The starting design is a 74-residue minibinder, a small helical protein that lies across one face of its target. Its fourth helix supplies most of the contacts, with help from helices 1 and 3. The target is a GFA family protein from Gammaproteobacteria, and the sequence shown may be only one domain of it. Nothing here is measured: the structures are computed, and each mutation's effect is inferred from how well a structure prediction model rates the interface.

Target sequence: MSSKYGGCACGSVRYKVSGNPLSVHACHCTDCQTLSGSAFGLSMLLNAADIELTRGEPGINDFTASRDRMLRHYCPDCGVALWFSSPGDSSIVAVKPGTLDDTSSLRPIAHMWVRSAQPWLQLGDDVPVFQEQPTLAELLELAKKAGFG
Starting design: QELLEGNSPEARRERQMRALNGSSDDPAENVDAFLDAAIEDGELTEEDKALVMEFFEEYPNKAIVMMIVFAARN

In silico complex, binder last:
Amino acid sequence: MSSKYGGCACGSVRYKVSGNPLSVHACHCTDCQTLSGSAFGLSMLLNAADIELTRGEPGINDFTASRDRMLRHYCPDCGVALWFSSPGDSSIVAVKPGTLDDTSSLRPIAHMWVRSAQPWLQLGDDVPVFQEQPTLAELLELAKKAGFG
Amino acid sequence: QELLEGNSPEARRERQMRALNGSSDDPAENVDAFLDAAIEDGELTEEDKALVMEFFEEYPNKAIVMMIVFAARN
Repeated sequence: MSSKYGGCACGSVRYKVSGNPLSVHACHCTDCQTLSGSAFGLSMLLNAADIELTRGEPGINDFTASRDRMLRHYCPDCGVALWFSSPGDSSIVAVKPGTLDDTSSLRPIAHMWVRSAQPWLQLGDDVPVFQEQPTLAELLELAKKAGFG
Repeated sequence: QELLEGNSPEARRERQMRALNGSSDDPAENVDAFLDAAIEDGELTEEDKALVMEFFEEYPNKAIVMMIVFAARN
């Protein structure tokens, strides 16, 4: 899809995504389970230039989980997390793609940290599965297969 | 405690990002400097750099290189 819209649960913060995401991945680590309040965290990585606000302004939490310091951009009215960014780098954002209006075509290119995945999940065999963090060589191969360019 | 002030994970990240966002109009020079900064900080090897530079020749996107390098050190 060329353009996509999304927002928080209450409608106070809305956004527009242009262009194609860099990746979509599922992380099953316990931090991502906690941050999402769910079985795993799904993240859609974008160039920051490809997302723009169409209504409202998110609040920002600056915090550290395990070893990762992150900025959580959220709706101040309903608390929904919309995207994450890294302090010191504003060029990439990780959108929570469950906040898109149309989620019907979402599909991760990989599952990470499956060693801590909730055991009821049945992961298919159509995308790579990693027990922990992929290595640098593995990440480079994922990027090549996804056609990043 | 610390051998050098400014060697925290945050300070390393800032120096590396400054190199990646340097003033050169050749993105490969900026990526090269970024990777050298990460090696100097003990976060990458020369073998890692060779793999990343080979990747960058085919896929010249600085943001993807940065994402991969930062993800790999975790």

In the starting pose, the binder's helix 1 reaches a target loop through Arg13, which hydrogen-bonds to Ser86. Helix 3 rests Asp48, Leu51, Val52 and Phe55 against the target helix that runs from Leu136 to Lys144. Helix 4 lies between that helix and strand residues such as Leu45 and Ile92. This design is the first current lead.

Q: How does L51I/Y59W/A71K compare with the starting design?

A: This mutant ranks far worse, so the starting design stays the current lead. There, Leu51 on helix 3 packs against the target's Leu136, Tyr59 in the loop before helix 4 covers Lys144, and the backbone of Ala71 on helix 4 hydrogen-bonds to Gln133. The mutant's predicted pose is too uncertain to read, so the contacts can't say which mutation does the damage.

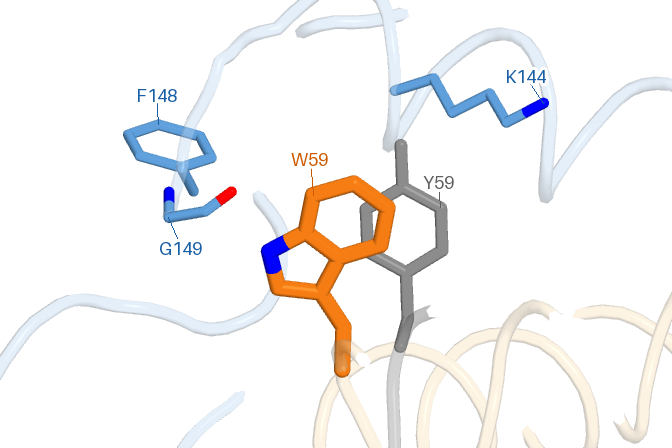
Y59W near the target's Lys144, Phe148 and Gly149, with the old side chain gray, the new one orange and the target blue. The close-ups each come from a single predicted structure, whose polar contacts are dashed; the discussion ignores those that don't recur across predictions.

Q: What happens with E14A/Y59F/A63M?

A: The mutant ranks better and becomes the current lead. On helix 4, Ala63 only grazed the target's Asn47, while Met63 packs against Leu22, Ser91 and Ile92. Phe59 keeps Tyr59's contact with Lys144. On helix 1, Glu14 had no lasting contact and Ala14 just brushes Gly88. The unchanged Met67 also gains Ser23. Met63's larger nonpolar surface probably helps, though the three mutations came together.

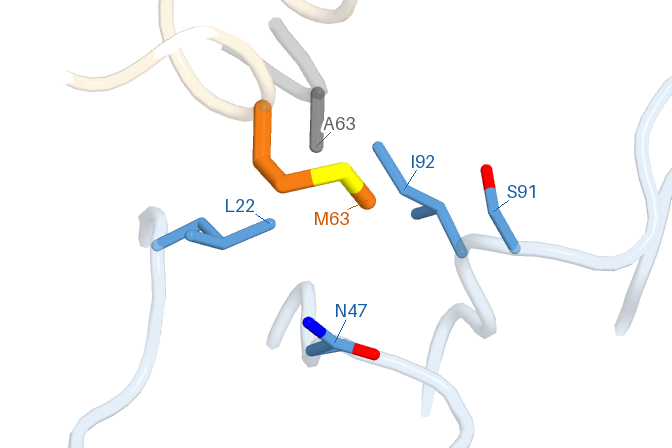
A63M beside the target's Leu22, Asn47, Ser91 and Ile92.

Q: Does the current lead gain or lose from M66V/A71M/N74Q?

A: It gains: the mutant comes out ahead in the prediction and is the new lead. On helix 4, Met71 adds contacts with the target's His25, Met112 and Leu139, and its backbone keeps the hydrogen bond to Gln133. Val66 holds on to Ile92 but gives up Asp89. Gln74, near the tail, makes only passing contacts, as Asn74 did. Elsewhere, Arg13's side chain now hydrogen-bonds to the backbone of Pro87, and Ile68 reaches Leu136. Met71's added nonpolar contact is a likely contributor.

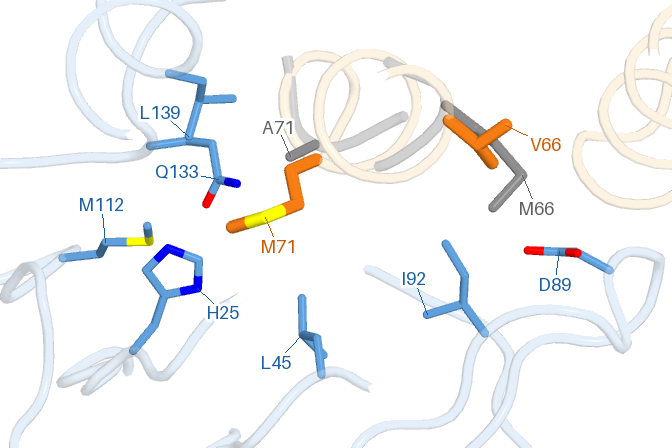
A71M and M66V with the target's His25, Leu45, Asp89, Ile92, Met112, Gln133 and Leu139.

Q: What is the predicted effect of M17H/M67W/V69I?

A: Predicted affinity is lower, and the lead stays. Yet contacts are added. On helix 1, His17 keeps Met17's contact with the target's Asp89 and hydrogen-bonds to Ser91. On helix 4, Trp67 keeps Leu22, Ser23 and Leu45, adds Leu139, Leu142, Ala143 and Phe148, and hydrogen-bonds to Ser23. Ile69 loses Val69's slight touch on Leu136. Meanwhile Met63 drops Ile92, Ile68 drops Leu139 and Phe70 swaps Asp89 for Leu45. Perhaps the bulky Trp67 disturbs its neighbours.

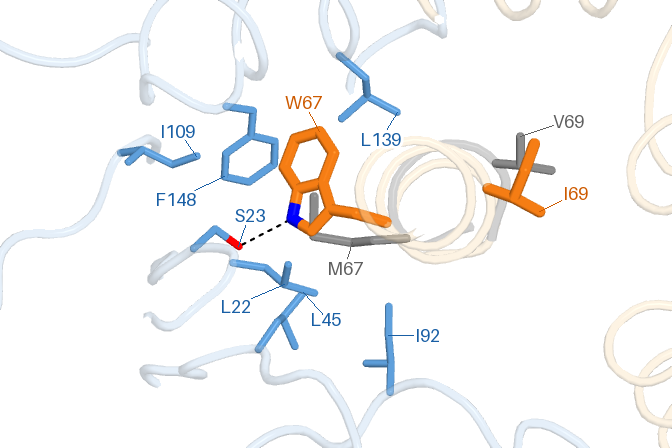
M67W and V69I near the target's Leu22, Ser23, Leu45, Ile92, Ile109, Leu139 and Phe148.

Q: How does L3V/R13Q/N61R/I64R fare?

A: It is predicted to be strongly harmful; the lead is unchanged. The binder adopts a different pose. Arg13 packed against the target's Ser86, Gly88 and Asp89 and bonded to Pro87's backbone; Gln13 keeps only a hydrogen bond to Ser86. On helix 4, Ile64 sat against Phe148, while Arg64 merely grazes Asn47 and Ser91. Leu3 and Asn61, both in loops, lose their light touches on Gly88 and Gly149 as Val3 and Arg61. Removing Arg13's positive charge beside Asp89 may be one cost among several.

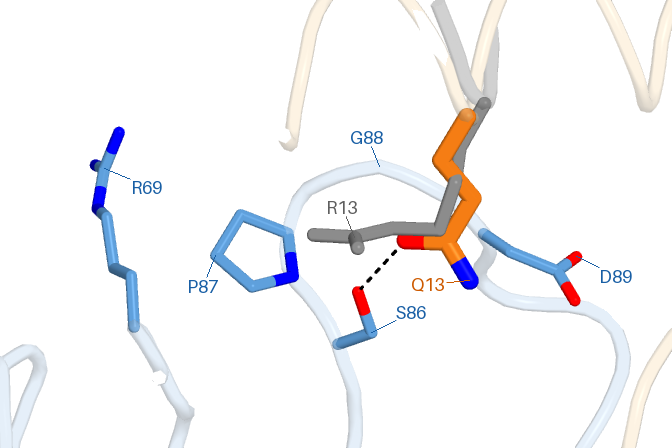
R13Q beside the target's Arg69, Ser86, Pro87, Gly88 and Asp89.

Q: And L3E/S24G/I64L/R73T?

A: This mutant ranks better and takes over as the current lead. On helix 4, Leu64 leaves the target's Phe148 and packs against Leu22. Glu3 gives up Leu3's faint touch on Gly88, and positions 24 and 73 have no lasting target contact before or after. Arg13 now hydrogen-bonds to Ser86 instead of Pro87's backbone, and Ile68 loses Leu136 and Leu139. The contacts don't explain the gain.

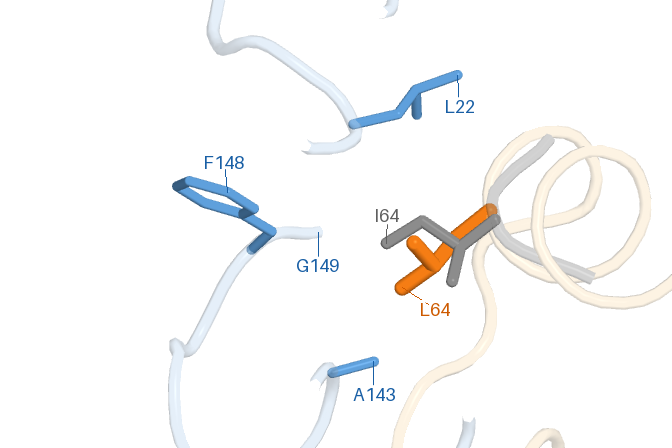
I64L near the target's Leu22, Ala143, Phe148 and Gly149.

Q: Can the new lead take M17K/M63V/I68F?

A: The prediction shows a large loss, so the lead stays, and the pose changes. Lys17 only skims the target's Asp89, which Met17 packed against. Val63 loses all of Met63's contacts with Leu22, Ser91 and Ile92. Phe68 trades Leu140 for Leu45 and Ile92. The shorter Val63 probably has too little reach, but all three mutations are on trial here.

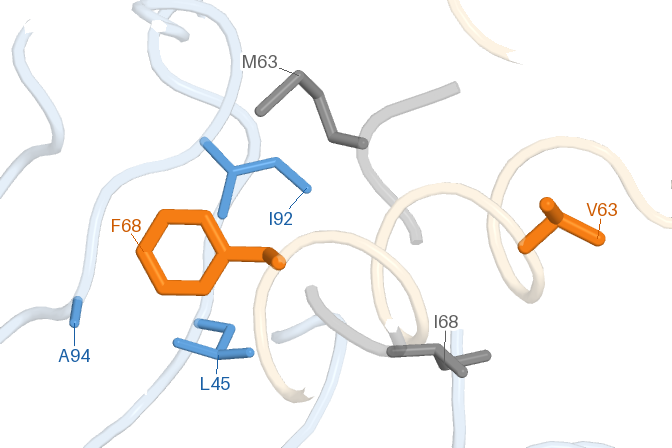
I68F and M63V with the target's Leu45, Ile92 and Ala94, the old binder laid onto the new pose.

Q: What does E3D/L44E/M63F do?

A: The mutant comes out far behind in the prediction and is not carried forward. In the lead, Met63 packs against the target's Leu22, Ser91 and Ile92, Leu44 in a loop brushes Leu136, and Glu3 has no lasting contact. The mutant's pose is too unsure to show what replaces them. A charged Glu44 beside nonpolar Leu136 is a plausible problem, but not an isolated one.

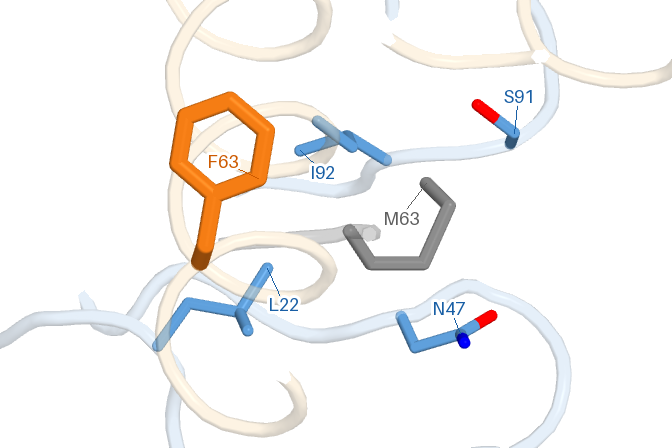
M63F beside the target's Leu22, Asn47, Ser91 and Ile92, laid onto the earlier design's pose.

Q: How does E10K/M17L/A72G rank?

A: Far worse than the lead, which remains in place. On helix 1 of the lead, Glu10 lies against the target's Arg69 and Pro87, and Met17 against Asp89; on helix 4, Ala72 touches Leu136. No trustworthy pose emerges for the mutant. Lys10 would bring a positive charge to positively charged Arg69, a likely source of repulsion.

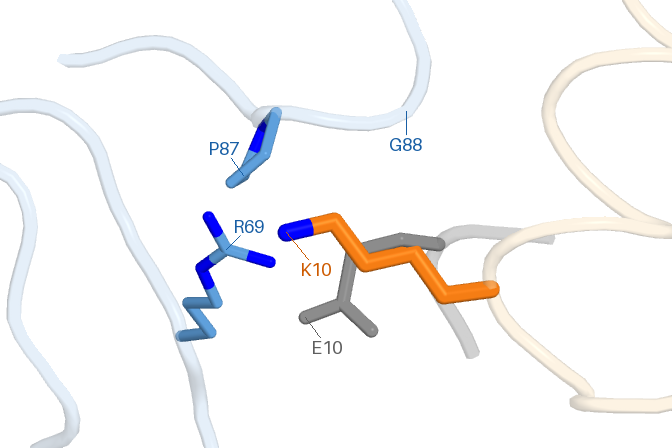
E10K near the target's Arg69, Pro87 and Gly88, laid onto the earlier design's pose.

Q: What comes of A14Y/L44Y/M71F/A72S?

A: A predicted loss, so the lead holds. Two positions gain contact: Tyr44 settles on the target's Leu136, and Phe71 keeps all Met71's contacts while adding Leu45 and packing on Gln133. But Ala14's backbone-to-backbone hydrogen bond with Gly88 is gone, with Tyr14 only brushing that residue, and Ser72 makes just light touches on Gln133, Leu136 and Leu139. The lost hydrogen bond may outweigh the gains.

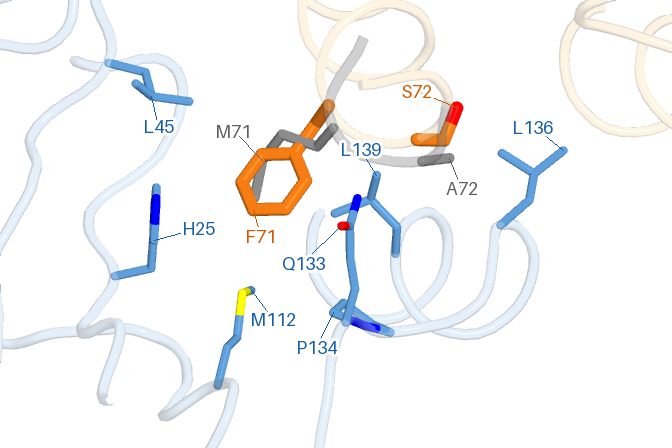
M71F and A72S with the target's His25, Leu45, Met112, Gln133, Pro134, Leu136 and Leu139.

Q: Is E3R/F59Y/N61Y/A72G any use to the lead?

A: No, it is predicted to be very harmful, and the lead stays. In the lead, Phe59 covers the target's Lys144, Asn61's side chain hydrogen-bonds to Gly149's backbone, Ala72 packs against Leu136, and Glu3 touches nothing for long. The mutant's pose can't be trusted, so its contacts are unknown. Tyr61 is much larger than Asn61 and may not fit there.

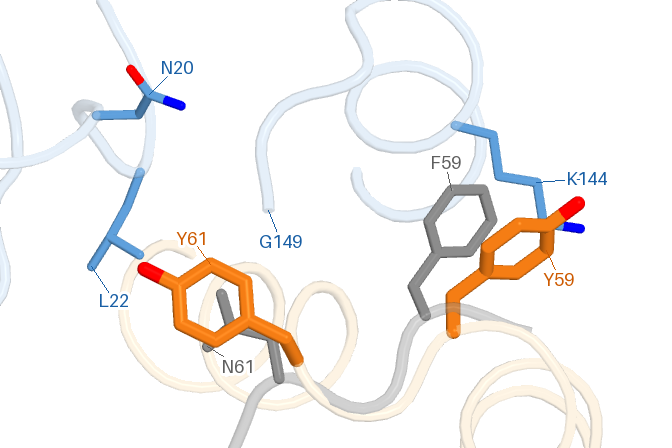
N61Y and F59Y near the target's Asn20, Leu22, Lys144 and Gly149, laid onto the earlier design's pose.

Q: What about E3I/M71F/A72L/Q74K?

A: Predicted affinity is much lower, and the lead is kept. The pose shifts. Phe71 loses Met71's contacts with the target's His25, Met112 and Leu139 and its backbone bond to Gln133, while Lys74's backbone now bonds to Gln133. Leu72 packs against Leu45 rather than Leu136. Met67 loses Ser23 and Phe70 loses Asp89; Ile3, like Glu3, stays out of contact. Leu72's extra bulk may help push helix 4 aside.

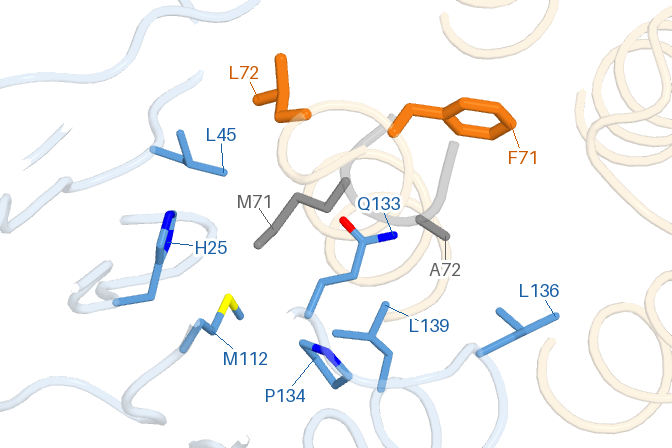
M71F and A72L with the target's His25, Leu45, Met112, Gln133, Pro134, Leu136 and Leu139.

Q: How does the lead respond to E10R/A14V/A72P?

A: Badly: the mutant ranks far worse and is dropped. It puts at stake Glu10's contact with the target's Arg69 and Pro87, Ala14's backbone hydrogen bond with Gly88, and Ala72's contact with Leu136. The new pose is too uncertain to follow them. Proline tends to disrupt a helix, so Pro72 is one likely culprit.

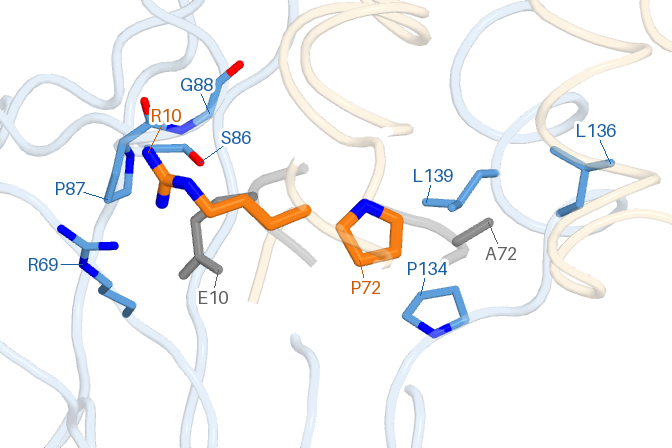
E10R and A72P near the target's Arg69, Ser86, Pro87, Gly88, Pro134, Leu136 and Leu139, laid onto the earlier design's pose.

Q: What does K62P/M67R/F70Y/M71A change?

A: It brings a large predicted loss, leaving the lead in place. Met67 packed against the target's Leu22, Ser23 and Leu45; Arg67 only skims Leu45 and Ile92. Ala71 keeps the backbone bond to Gln133 but none of Met71's side-chain contacts. Tyr70 swaps Phe70's contact with Asp89 for a light touch on Asp68, and position 62 has no lasting contact either way. Met63 loses Leu22 and Val66 loses Ile92, though Ile68 gains Leu139. A charged Arg67 probably suits this largely nonpolar patch poorly.

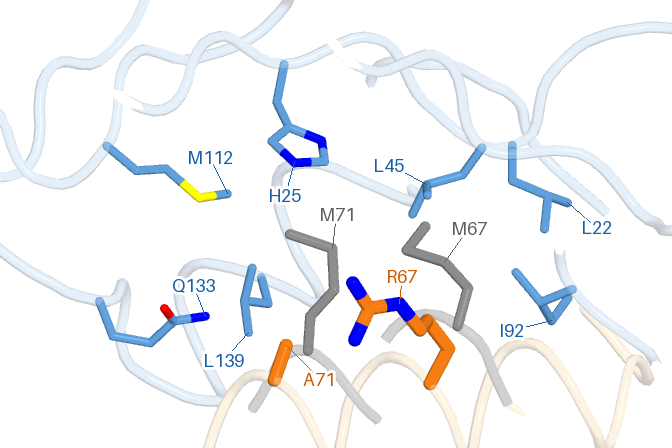
M71A and M67R with the target's Leu22, His25, Leu45, Ile92, Met112, Gln133 and Leu139.

Q: Where does F55L/F59G/M67R land?

A: Far behind the lead in the prediction, so nothing is carried forward. In the lead, Phe55 on helix 3 packs against the target's Leu140, Ala143 and Lys144, Phe59 also covers Lys144, and Met67 sits on Leu22, Ser23 and Leu45. The mutant has no dependable pose. Gly59 has no side chain to cover Lys144, which may be part of the loss.

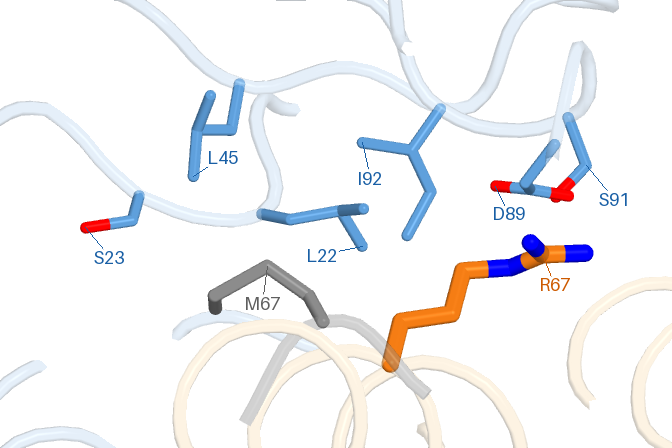
M67R near the target's Leu22, Ser23, Leu45, Asp89, Ser91 and Ile92, laid onto the earlier design's pose.

Q: How is M17N/D48M/N61H/M63T predicted to behave?

A: It ranks far worse, and the lead stands. Asn17 still packs against the target's Asp89 and adds hydrogen bonds to it and to Gly88's backbone. Met48 keeps Asp48's contact with Leu136. Thr63 gains a hydrogen bond to Asn47 and keeps Ile92, but loses Leu22 and Ser91. His61 gives up Asn61's bond to Gly149's backbone and only brushes Leu22, and Met71 loses His25. The new polar contacts apparently don't make up for what is lost.

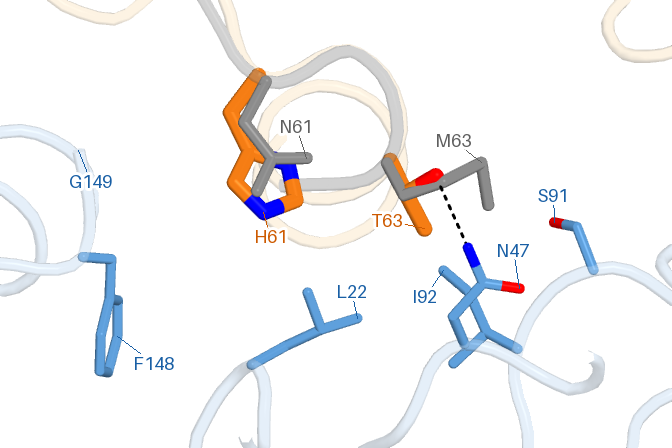
M63T and N61H with the target's Leu22, Asn47, Ser91, Ile92, Phe148 and Gly149.

Q: What is the result of M17H/M63F/M67H?

A: The mutant is predicted to be strongly harmful and is not kept. His17 holds Asp89 on the target and adds a hydrogen bond to it. Phe63 keeps Ser91 but exchanges Leu22 and Ile92 for Asn47. His67 keeps Leu45, gains Ile92 and loses Leu22 and Ser23. Replacing flexible, nonpolar Met67 with a more polar ring may weaken the fit.

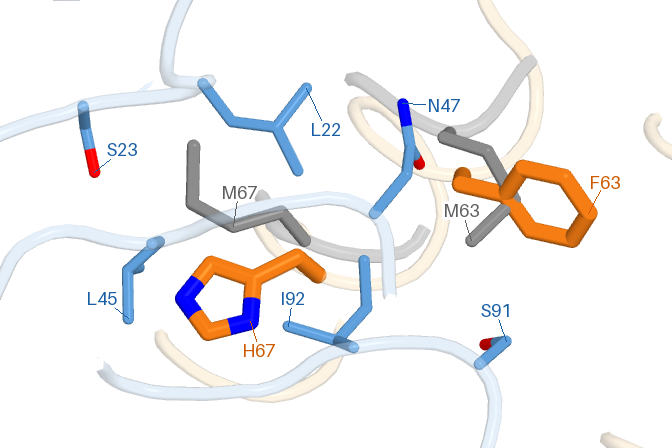
M67H and M63F near the target's Leu22, Ser23, Leu45, Asn47, Ser91 and Ile92.

The best design overall is therefore the lead set by L3E/S24G/I64L/R73T. It carries ten mutations, ranks far better than the start, and has a confidently predicted interface.

Final design: QEELEGNSPEARRARQMRALNGSGDDPAENVDAFLDAAIEDGELTEEDKALVMEFFEEFPNKMLVVMIVFMATQ

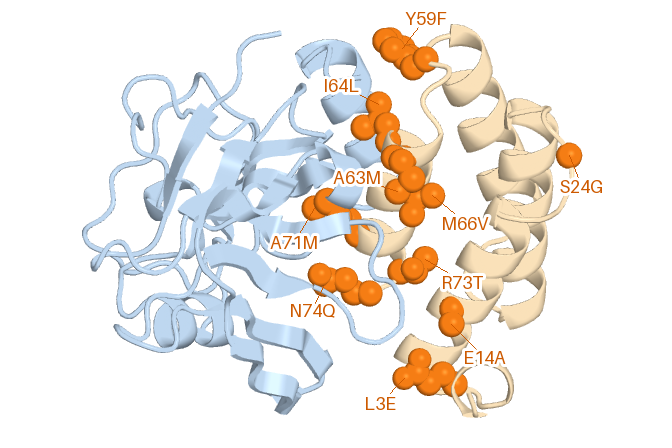
The whole final complex, target pale blue and binder pale orange, with side chains that differ from the start as orange spheres.

What does this target want from a binder? Above all, the predictions favor a nonpolar helix 4. Methionine does best at 63, 67 and 71, facing the target's Leu22, Leu45, Ile92, Met112 and Leu139. Valine, threonine and phenylalanine at 63, tryptophan, arginine and histidine at 67, and lysine, phenylalanine and alanine at 71 all appear only in designs that rank below one with methionine there. Leucine is favored at 64, and small Ala72 beside Leu136 is best left alone: glycine, serine, leucine and proline all came with losses.

Around that core, the predictions favor Phe55 and Phe59 over the target's Lys144, Asn61 at Gly149, Glu10 near Arg69, and Arg13 by the loop from Ser86 to Asp89. Met17 is worth keeping too, since extra hydrogen bonds there never came with a gain. Avoid positive charge at position 10, and charge or excess bulk along helix 4. Because mutations always came in groups, these are leanings, not proven single effects.